A nanobody against a bacterial mRNA interferase

The surface that this nanobody covers on its target, a bacterial mRNA interferase, is made mostly of strands and loops, with a helix contributing at one edge.

Target sequence: MVISQGEVWWADIPPPAGSEAGFRRPVVVVQGDALNRSRIATVVCVPLTGNLKWADAPGNVLLGARSTKLSKDSVANVSQIVALDKSFLTERVAKLSPSKVELVLSGIDVVLGR

Starting binder: QVQLVESGGGLVQAGGSLRLSCAASGFTFSKSLMAWFRRAPGKEREFVAAIRVRDGRTFYTDSVKGRFTISRDHAKNTVSLQMNSLRPEDTAVYYCATTDTRDFKNYWGQGTRVTVSA

In silico complex, binder last:
């Protein structure tokens, strides 16, 4: 299974306690391709939520349905960044444009205080 | 419209058993990941168990592993939680939850109350 940075995948995320980030939902792969091509068993992702009020949270990125090829607009919820076993990624949907990937990566920098 | 309706809660003595049920409708059950969460008085809601409906893969929090069993019924669009060897610390309102894959939002039932007396 080949996974690349910027791809949008459906993922089966085991629910974390008290989080908006669990269950079956789309994610954006943010892990760099050098690691994606390696034998590492996990992939670092940012979950997407349809709860658009989260677009106002620091670092979050509103992604249009056209950009993600999903049925609805969504928000990349960068504070819920998560490492998932690659087997939890079940269906590739799209690949974001380089500019959208950079926005998500910049949002992660906000969460990290960089 | 997503609907999740829990049932089966009640009062039980420590060491006893209860079976919770969650009737699900208004979304594609067969492709969902369904979960039980619980909220004890004065505490935050915590994860209990989840099941990937398509293939039956299960996930449990450590404190319930070996005592609780989550299962699904494709024909009835239900998820059940068999709770054995109940302890007073299992006392909580239990919620069924999922994400609707059409809108990527989480949905929660109203909950069913479980009280385990010493």
């Amino acid at each position: 299974m080949v996974i690349s940075q910027g791809e949008v995948w459906w993922a089966d995320i085991p629910p974390p306690a008290g989080s908006e980030a669990g269950f079956r939902r789309p994610v954006v792969v943010v892990q760099g391709d050098a690691l994606n091509r390696s034998r590492i068993a996990t992939v670092v992702c940012v979950p997407l939520t349809g709860n658009l009020k989260w677009a106002d949270a620091p670092g979050n990125v509103l992604l249009g349905a056209r950009s993600t090829k999903l049925s609805k607009d969504s928000v990349a919820n960068v504070s819920q960044i998560v490492a998932l076993d690659k087997s939890f990624l079940t269906e590739r949907v799209a690949k974001l444009s380089p500019s959208k990937v950079e926005l998500v990566l910049s949002g992660i920098d906000v969460v990290l205080g960089r | 419209q997503v609907q999740l309706v829990e049932s089966g809660g009640g009062l039980v003595q420590a060491g006893g058993s209860l079976r919770l049920s969650c009737a699900a409708s208004g979304f594609t059950f067969s492709k969902s990941l369904m979960a039980w969460f619980r909220r004890a008085p004065g505490k935050e809601r915590e994860f209990v168990a989840a099941i990937r409906v398509r293939d039956g893969r299960t996930f449990y929090t450590d404190s319930v592993k070996g005592r609780f069993t989550i299962s699904r019924d494709h024909a009835k669009n239900t998820v059940s939680l068999q709770m054995n060897s109940l302890r007073p610390e299992d006392t909580a309102v239990y919620y069924c939850a999922t994400t609707d894959t059409r809108d990527f939002k989480n949905y929660w039932g109203q909950g069913t109350r479980v009280t385990v007396s010493a």

A target loop presents P14, P15 and F23 to side chains from the binder's framework and all three of its recognition loops, the CDRs. CDR2 also reaches the target's D12 and F88. CDR3 runs past the target's W10 and R24 to P26 and meets the loops around G50 and S71.

All structures and outcomes here are computed, and none is measured. Each candidate is made from the template, the best design so far, and compared with it. Mutations are always in the binder.

Candidate 1. F104V replaces a CDR3 ring that lies among the target's W10, P26, T49, G50, L70, K72 and S74, while its backbone hydrogen-bonds to R25 and G50. In the model, the mutation renders the binder far less sticky toward the target. No reliable pose emerges. A short, branched valine probably cannot fill the pocket that the ring occupies.

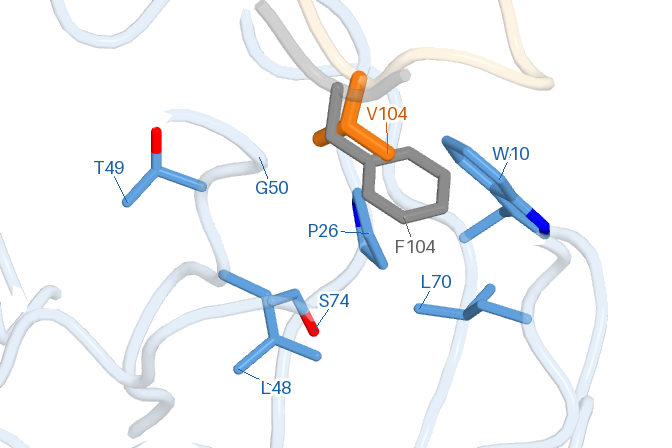
F104V, with the old side chain gray, the new one orange and target residues including W10, P26 and L70 blue. Each close-up shows one of several predicted models, with close polar atoms joined by dashes; the text follows the consensus of the predictions, so the two can differ.

Candidate 2. R52G+N106D alters a CDR2 arginine salt-bridged to the target's D12 and a CDR3 asparagine that touches target F23 and hydrogen-bonds to R25. Should the binder carry both, its affinity is predicted to fall. Binder D106 gains a salt bridge to target R25 and a hydrogen bond to the A21 backbone, but sits near the like charge of E20. Binder G52 only grazes target R24, binder D55 now lies near target D12, and binder L33 and A50 lose target P15. The lost salt bridge and the repulsions plausibly outweigh the gains.

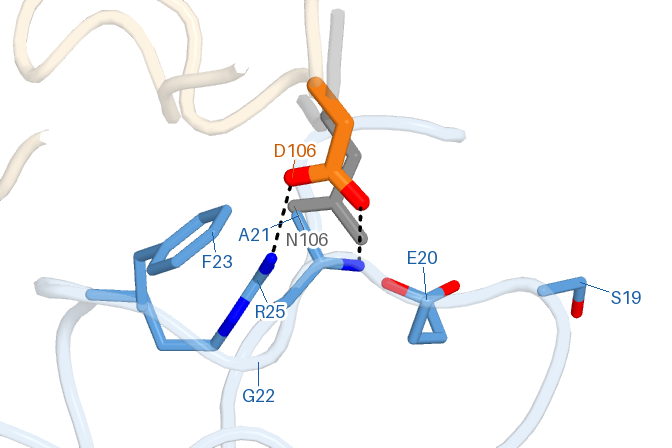
N106D beside target residues E20, A21, F23 and R25.

Candidate 3. T99S+T101G trims two CDR3 threonines. T99 rests against the target's F23, R24 and R25 and hydrogen-bonds to R25, while T101 touches target W10 and R24. The computed outcome for binding is a steep decline, with no dependable placement. Serine keeps a hydroxyl, so lost packing or a floppier loop may be responsible.

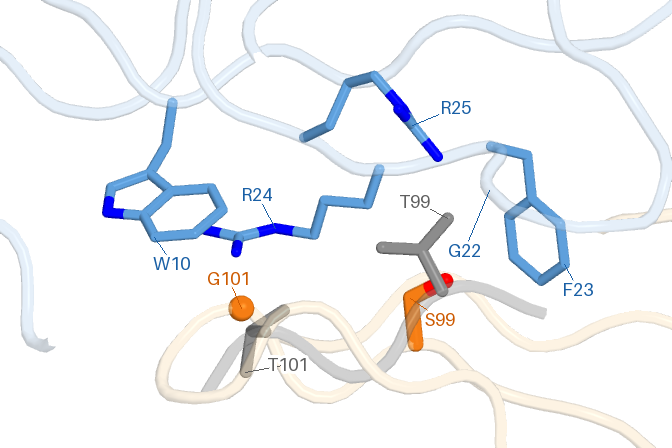
T99S+T101G with target residues W10, F23, R24 and R25.

Candidate 4. A97D+N106D puts acids at two CDR3 positions that touch the target's F23, the second also bonding to R25. If the pair is engineered in, the target is expected to find the binder a much looser partner. The model cannot settle on a complex. Burying charge against a phenyl ring is a likely cost, though A97D is not tested alone.

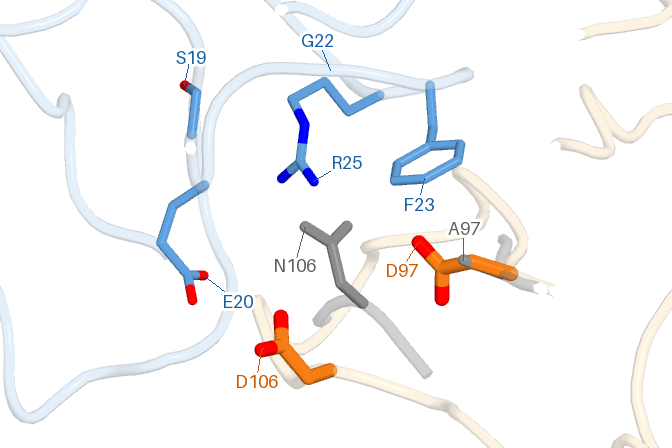
A97D+N106D laid onto the template's pose, near target E20, F23 and R25.

Candidate 5. R102S+F104Y changes a CDR3 arginine whose backbone hydrogen-bonds to the target's S71 and adds a hydroxyl to the ring lying among target W10, P26 and L70. The prediction is a large regression from the template. With the pose uncertain, the contacts cannot say whether one mutation or the combination is responsible.

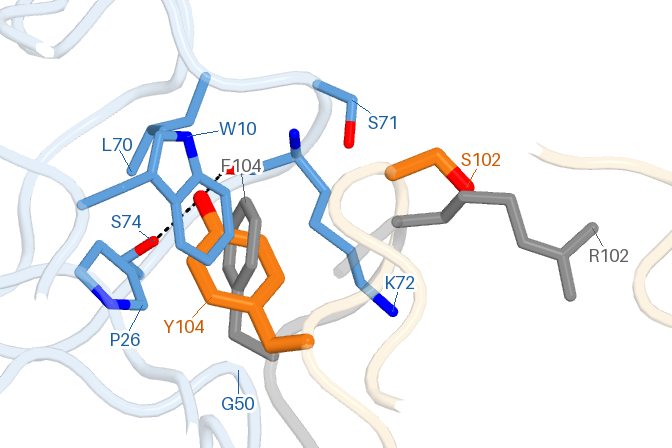
R102S+F104Y with target residues W10, L70, S71 and K72.

Candidate 6. K105F replaces a CDR3 lysine that lies against the target's G50 and N51. As modelled, it leaves the binder much less sticky and without a trustworthy pose. A rigid, nonpolar ring may suit this polar loop less well than a flexible, charged chain does.

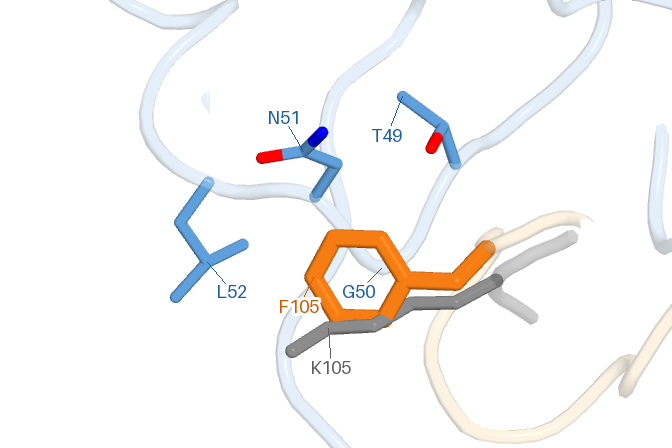
K105F laid onto the template's pose, beside target T49, G50, N51 and L52.

Candidate 7. F104D exchanges the ring in the target's W10, P26 and L70 pocket for a small acid. Should the binder carry it, its predicted affinity drops sharply. No clear binding arrangement is found. Like valine, aspartate probably leaves the pocket underfilled, and it also brings charge into largely nonpolar surroundings.

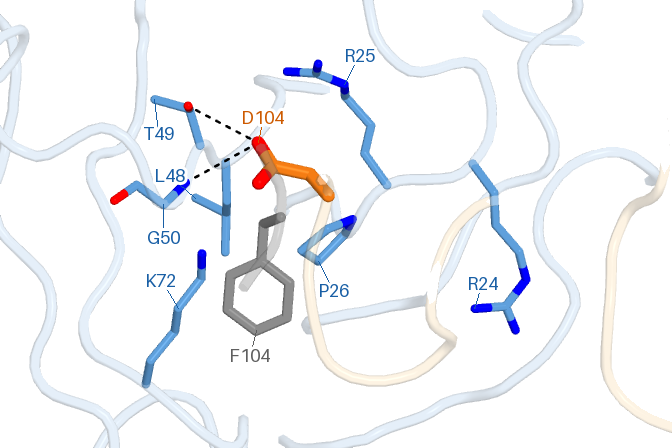
F104D with target residues R25, P26, T49, G50 and K72.

Candidate 8. A35I enlarges a CDR1 alanine whose methyl group meets the target's F23. The modelled result for binding is a decline, and the binder's position becomes uncertain. There may be too little room beside that ring for a branched side chain.

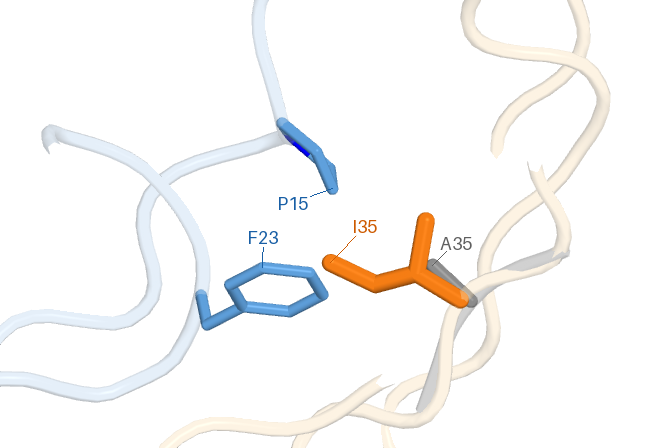
A35I laid onto the template's pose, near target P15 and F23.

Candidate 9. T101V+D103I makes two CDR3 positions nonpolar. T101 contacts the target's W10 and R24, whereas D103 only brushes target G50 and K72. With both built in, the target is predicted to find a far looser partner. No firm pose results. The polar groups may help shape the loop, but the contacts do not explain the loss.

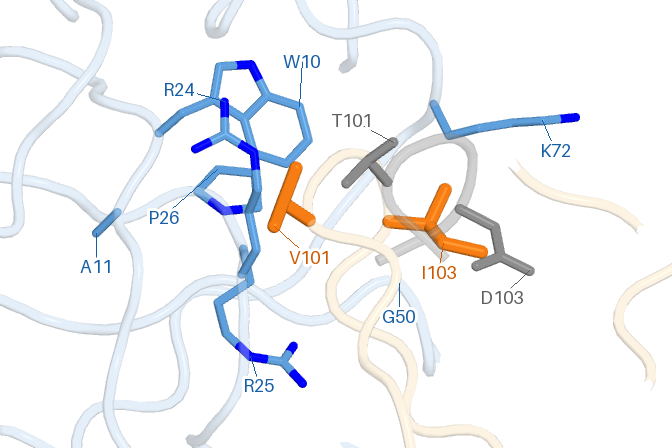
T101V+D103I laid onto the template's pose, near target W10, R24, G50 and K72.

Candidate 10. R57I+T98W changes a CDR2 arginine resting on the target's F88 and a CDR3 threonine that scarcely reaches target F23. The computed result is a major step back from the template, with no credible placement. A bulky tryptophan could disturb the base of CDR3, although the two effects cannot be separated.

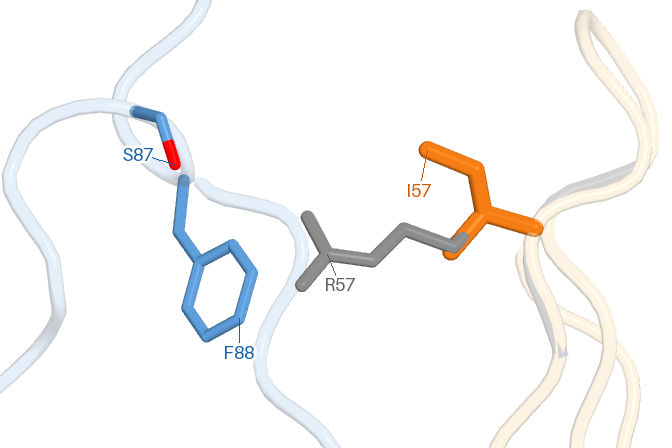
R57I laid onto the template's pose, beside target S87 and F88.

Candidate 11. L33I moves the branch point of a CDR1 side chain that touches the target's D12, P15 and F23. In the model, this renders the binder far stickier toward the target, and the candidate becomes the template. I33 keeps target D12 and F23, but neither it nor binder F37 now touches target P15. The contacts do not explain the gain. Branching nearer the backbone may steady the local structure.

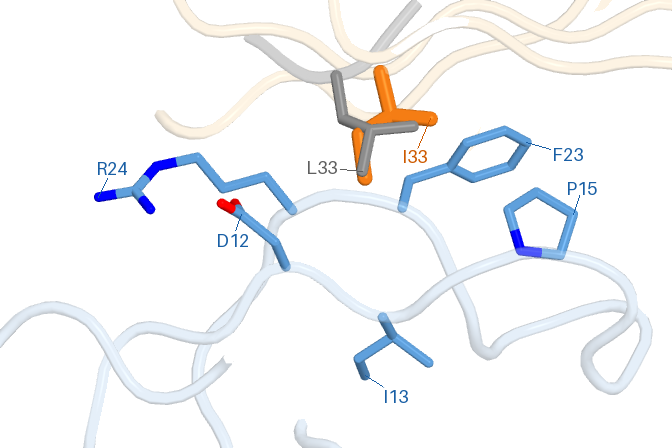
L33I with target residues D12, P15 and F23.

Candidate 12. N106Q lengthens a CDR3 residue that, in the new template, touches the target's F23 and hydrogen-bonds to R25 and the S19 backbone. Should the binder carry it, affinity is expected to fall steeply. Q106 retains target S19 and F23 but loses the bond to R25. Hydrogen bonds from binder T99 to target R25 and from binder F104 to target G50 also disappear, and binder R57 leaves target F88. The extra methylene appears to shift the wider interface.

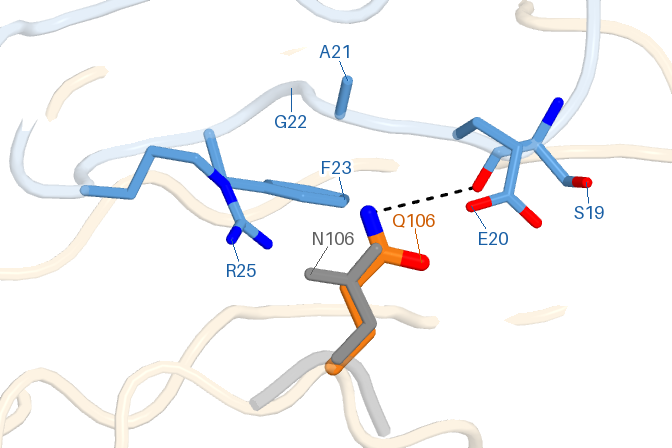
N106Q with target residues S19, F23 and R25.

Candidate 13. R57W+F104Y changes the CDR2 arginine on the target's F88 and the CDR3 ring in the target's W10, P26 and L70 pocket. The predicted outcome for binding is an improvement, and both mutations join L33I in the template. W57 lies against target F88. Y104 keeps the old ring's contacts and adds hydrogen bonds to target S71 and to the backbone of S71 and K72. Binder R102 loses its bond to target S71, while binder F37 regains target P15. Aromatic packing and the new bonds may both help, but neither mutation is isolated. Since F104Y also appears in candidate 5, any benefit seems to depend on the accompanying residues.

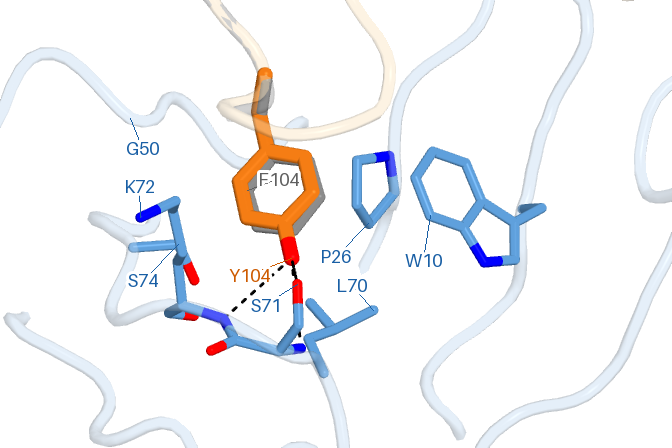
F104Y with target residues W10, P26, L70, S71 and K72.

Candidate 14. A50W+T99R enlarges a CDR2 alanine against the target's P15 and the CDR3 threonine that touches target F23 and hydrogen-bonds to R25. If both are introduced, the target is expected to find a much looser partner. The complex is no longer well defined. Crowding is plausible at either site, and the new arginine may repel target R25.

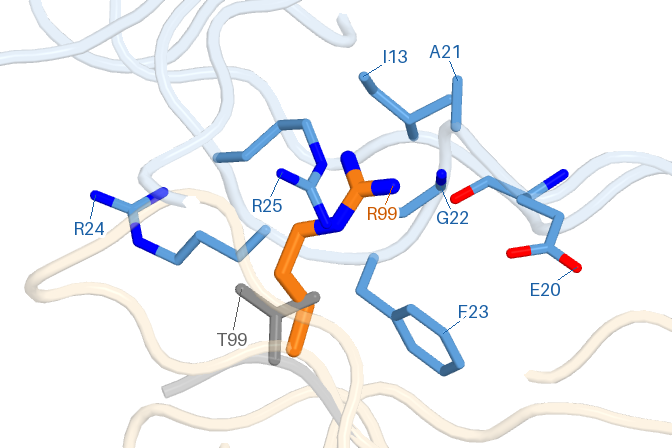
T99R laid onto the template's pose, near target F23, R24 and R25.

Candidate 15. Y104Q+K105G replaces the pocket tyrosine, bonded to the target's S71 and K72, and the lysine lying along target G50 and N51. The model gives a severe regression from the template and no convincing pose. Glutamine can form hydrogen bonds but lacks the ring's broad face, and glycine may slacken the loop. Either could contribute.

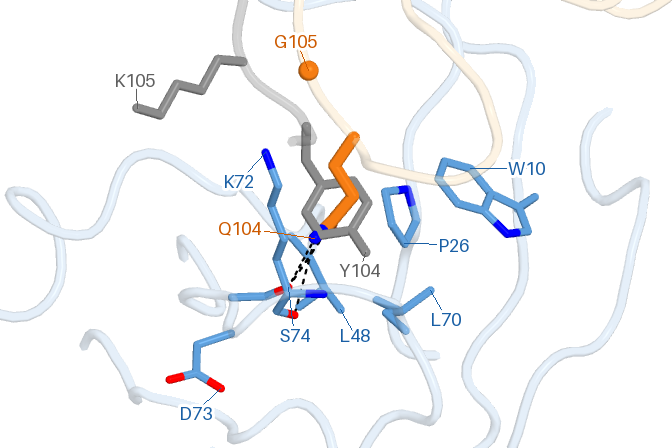
Y104Q+K105G with target residues W10, P26, L70 and K72.

Candidate 16. D103M+N106P alters two CDR3 residues. D103 now shares a backbone hydrogen bond with the target's G50, while N106 touches target F23 and bonds to R25 and the E20 backbone. The pair is predicted to make the binder far less sticky, and its placement is unresolved. Proline lacks asparagine's side-chain amide and restricts the backbone, a likely cost, though methionine may add to it.

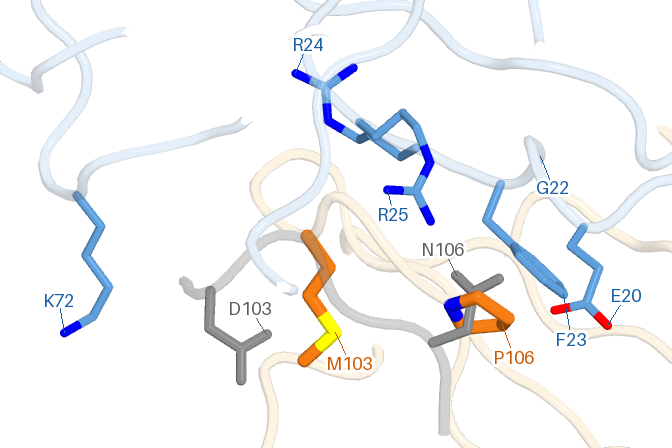
D103M+N106P laid onto the template's pose, near target E20, F23, R25 and K72.

Candidate 17. T99S+R102P changes the CDR3 threonine against the target's F23 and R25 and an arginine that now only skims target S71 and K72. Should the binder carry both, its computed affinity falls greatly. No pose can be trusted. The missing methyl group, a loop bent by proline, or both may be the cause.

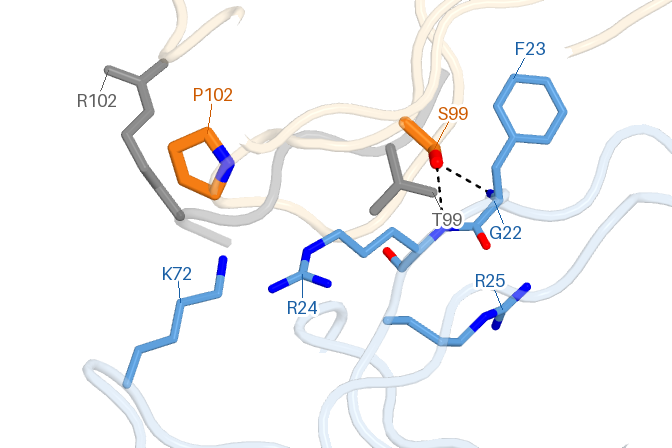
T99S+R102P with target residues F23, R24, R25 and K72.

The best design overall is candidate 13, which carries L33I+R57W+F104Y. It is predicted to bind far better than the starting nanobody, and its interface is modelled with confidence.

Final binder: QVQLVESGGGLVQAGGSLRLSCAASGFTFSKSIMAWFRRAPGKEREFVAAIRVRDGWTFYTDSVKGRFTISRDHAKNTVSLQMNSLRPEDTAVYYCATTDTRDYKNYWGQGTRVTVSA

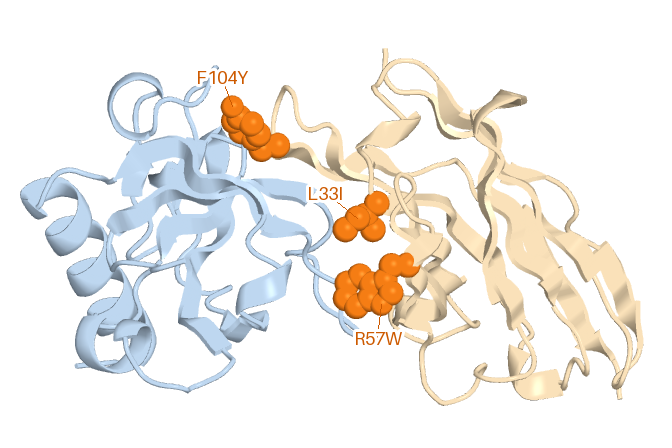
The final complex, with the target pale blue, the binder pale orange and the side chains of L33I+R57W+F104Y as orange spheres.

The predictions favor an aromatic ring at binder position 104, filling the target's pocket at W10, P26 and L70. In the best design it is a tyrosine that also bonds to target S71 and K72, paired with a tryptophan at binder position 57 against target F88. Around the target's P15 and F23, they favor closely fitted nonpolar side chains: isoleucine at 33, the only mutation to help in isolation, with alanines kept at 35, 50 and 97 and phenylalanines at 37 and 47. The polar anchors they retain are binder R52 against target D12, binder T99 and N106 against target R25, and binder K105 along target G50 and N51.

They disfavor a small residue at 104, a phenylalanine at 105, extra bulk at 35 and even a slightly longer amide at 106. On the weaker evidence of paired mutations, they also argue against acids near the target's E20 and F23, bulky residues at binder positions 50, 98 and 99, replacing the threonines at 99 and 101, and glycine or proline in the stretch of CDR3 that meets the target.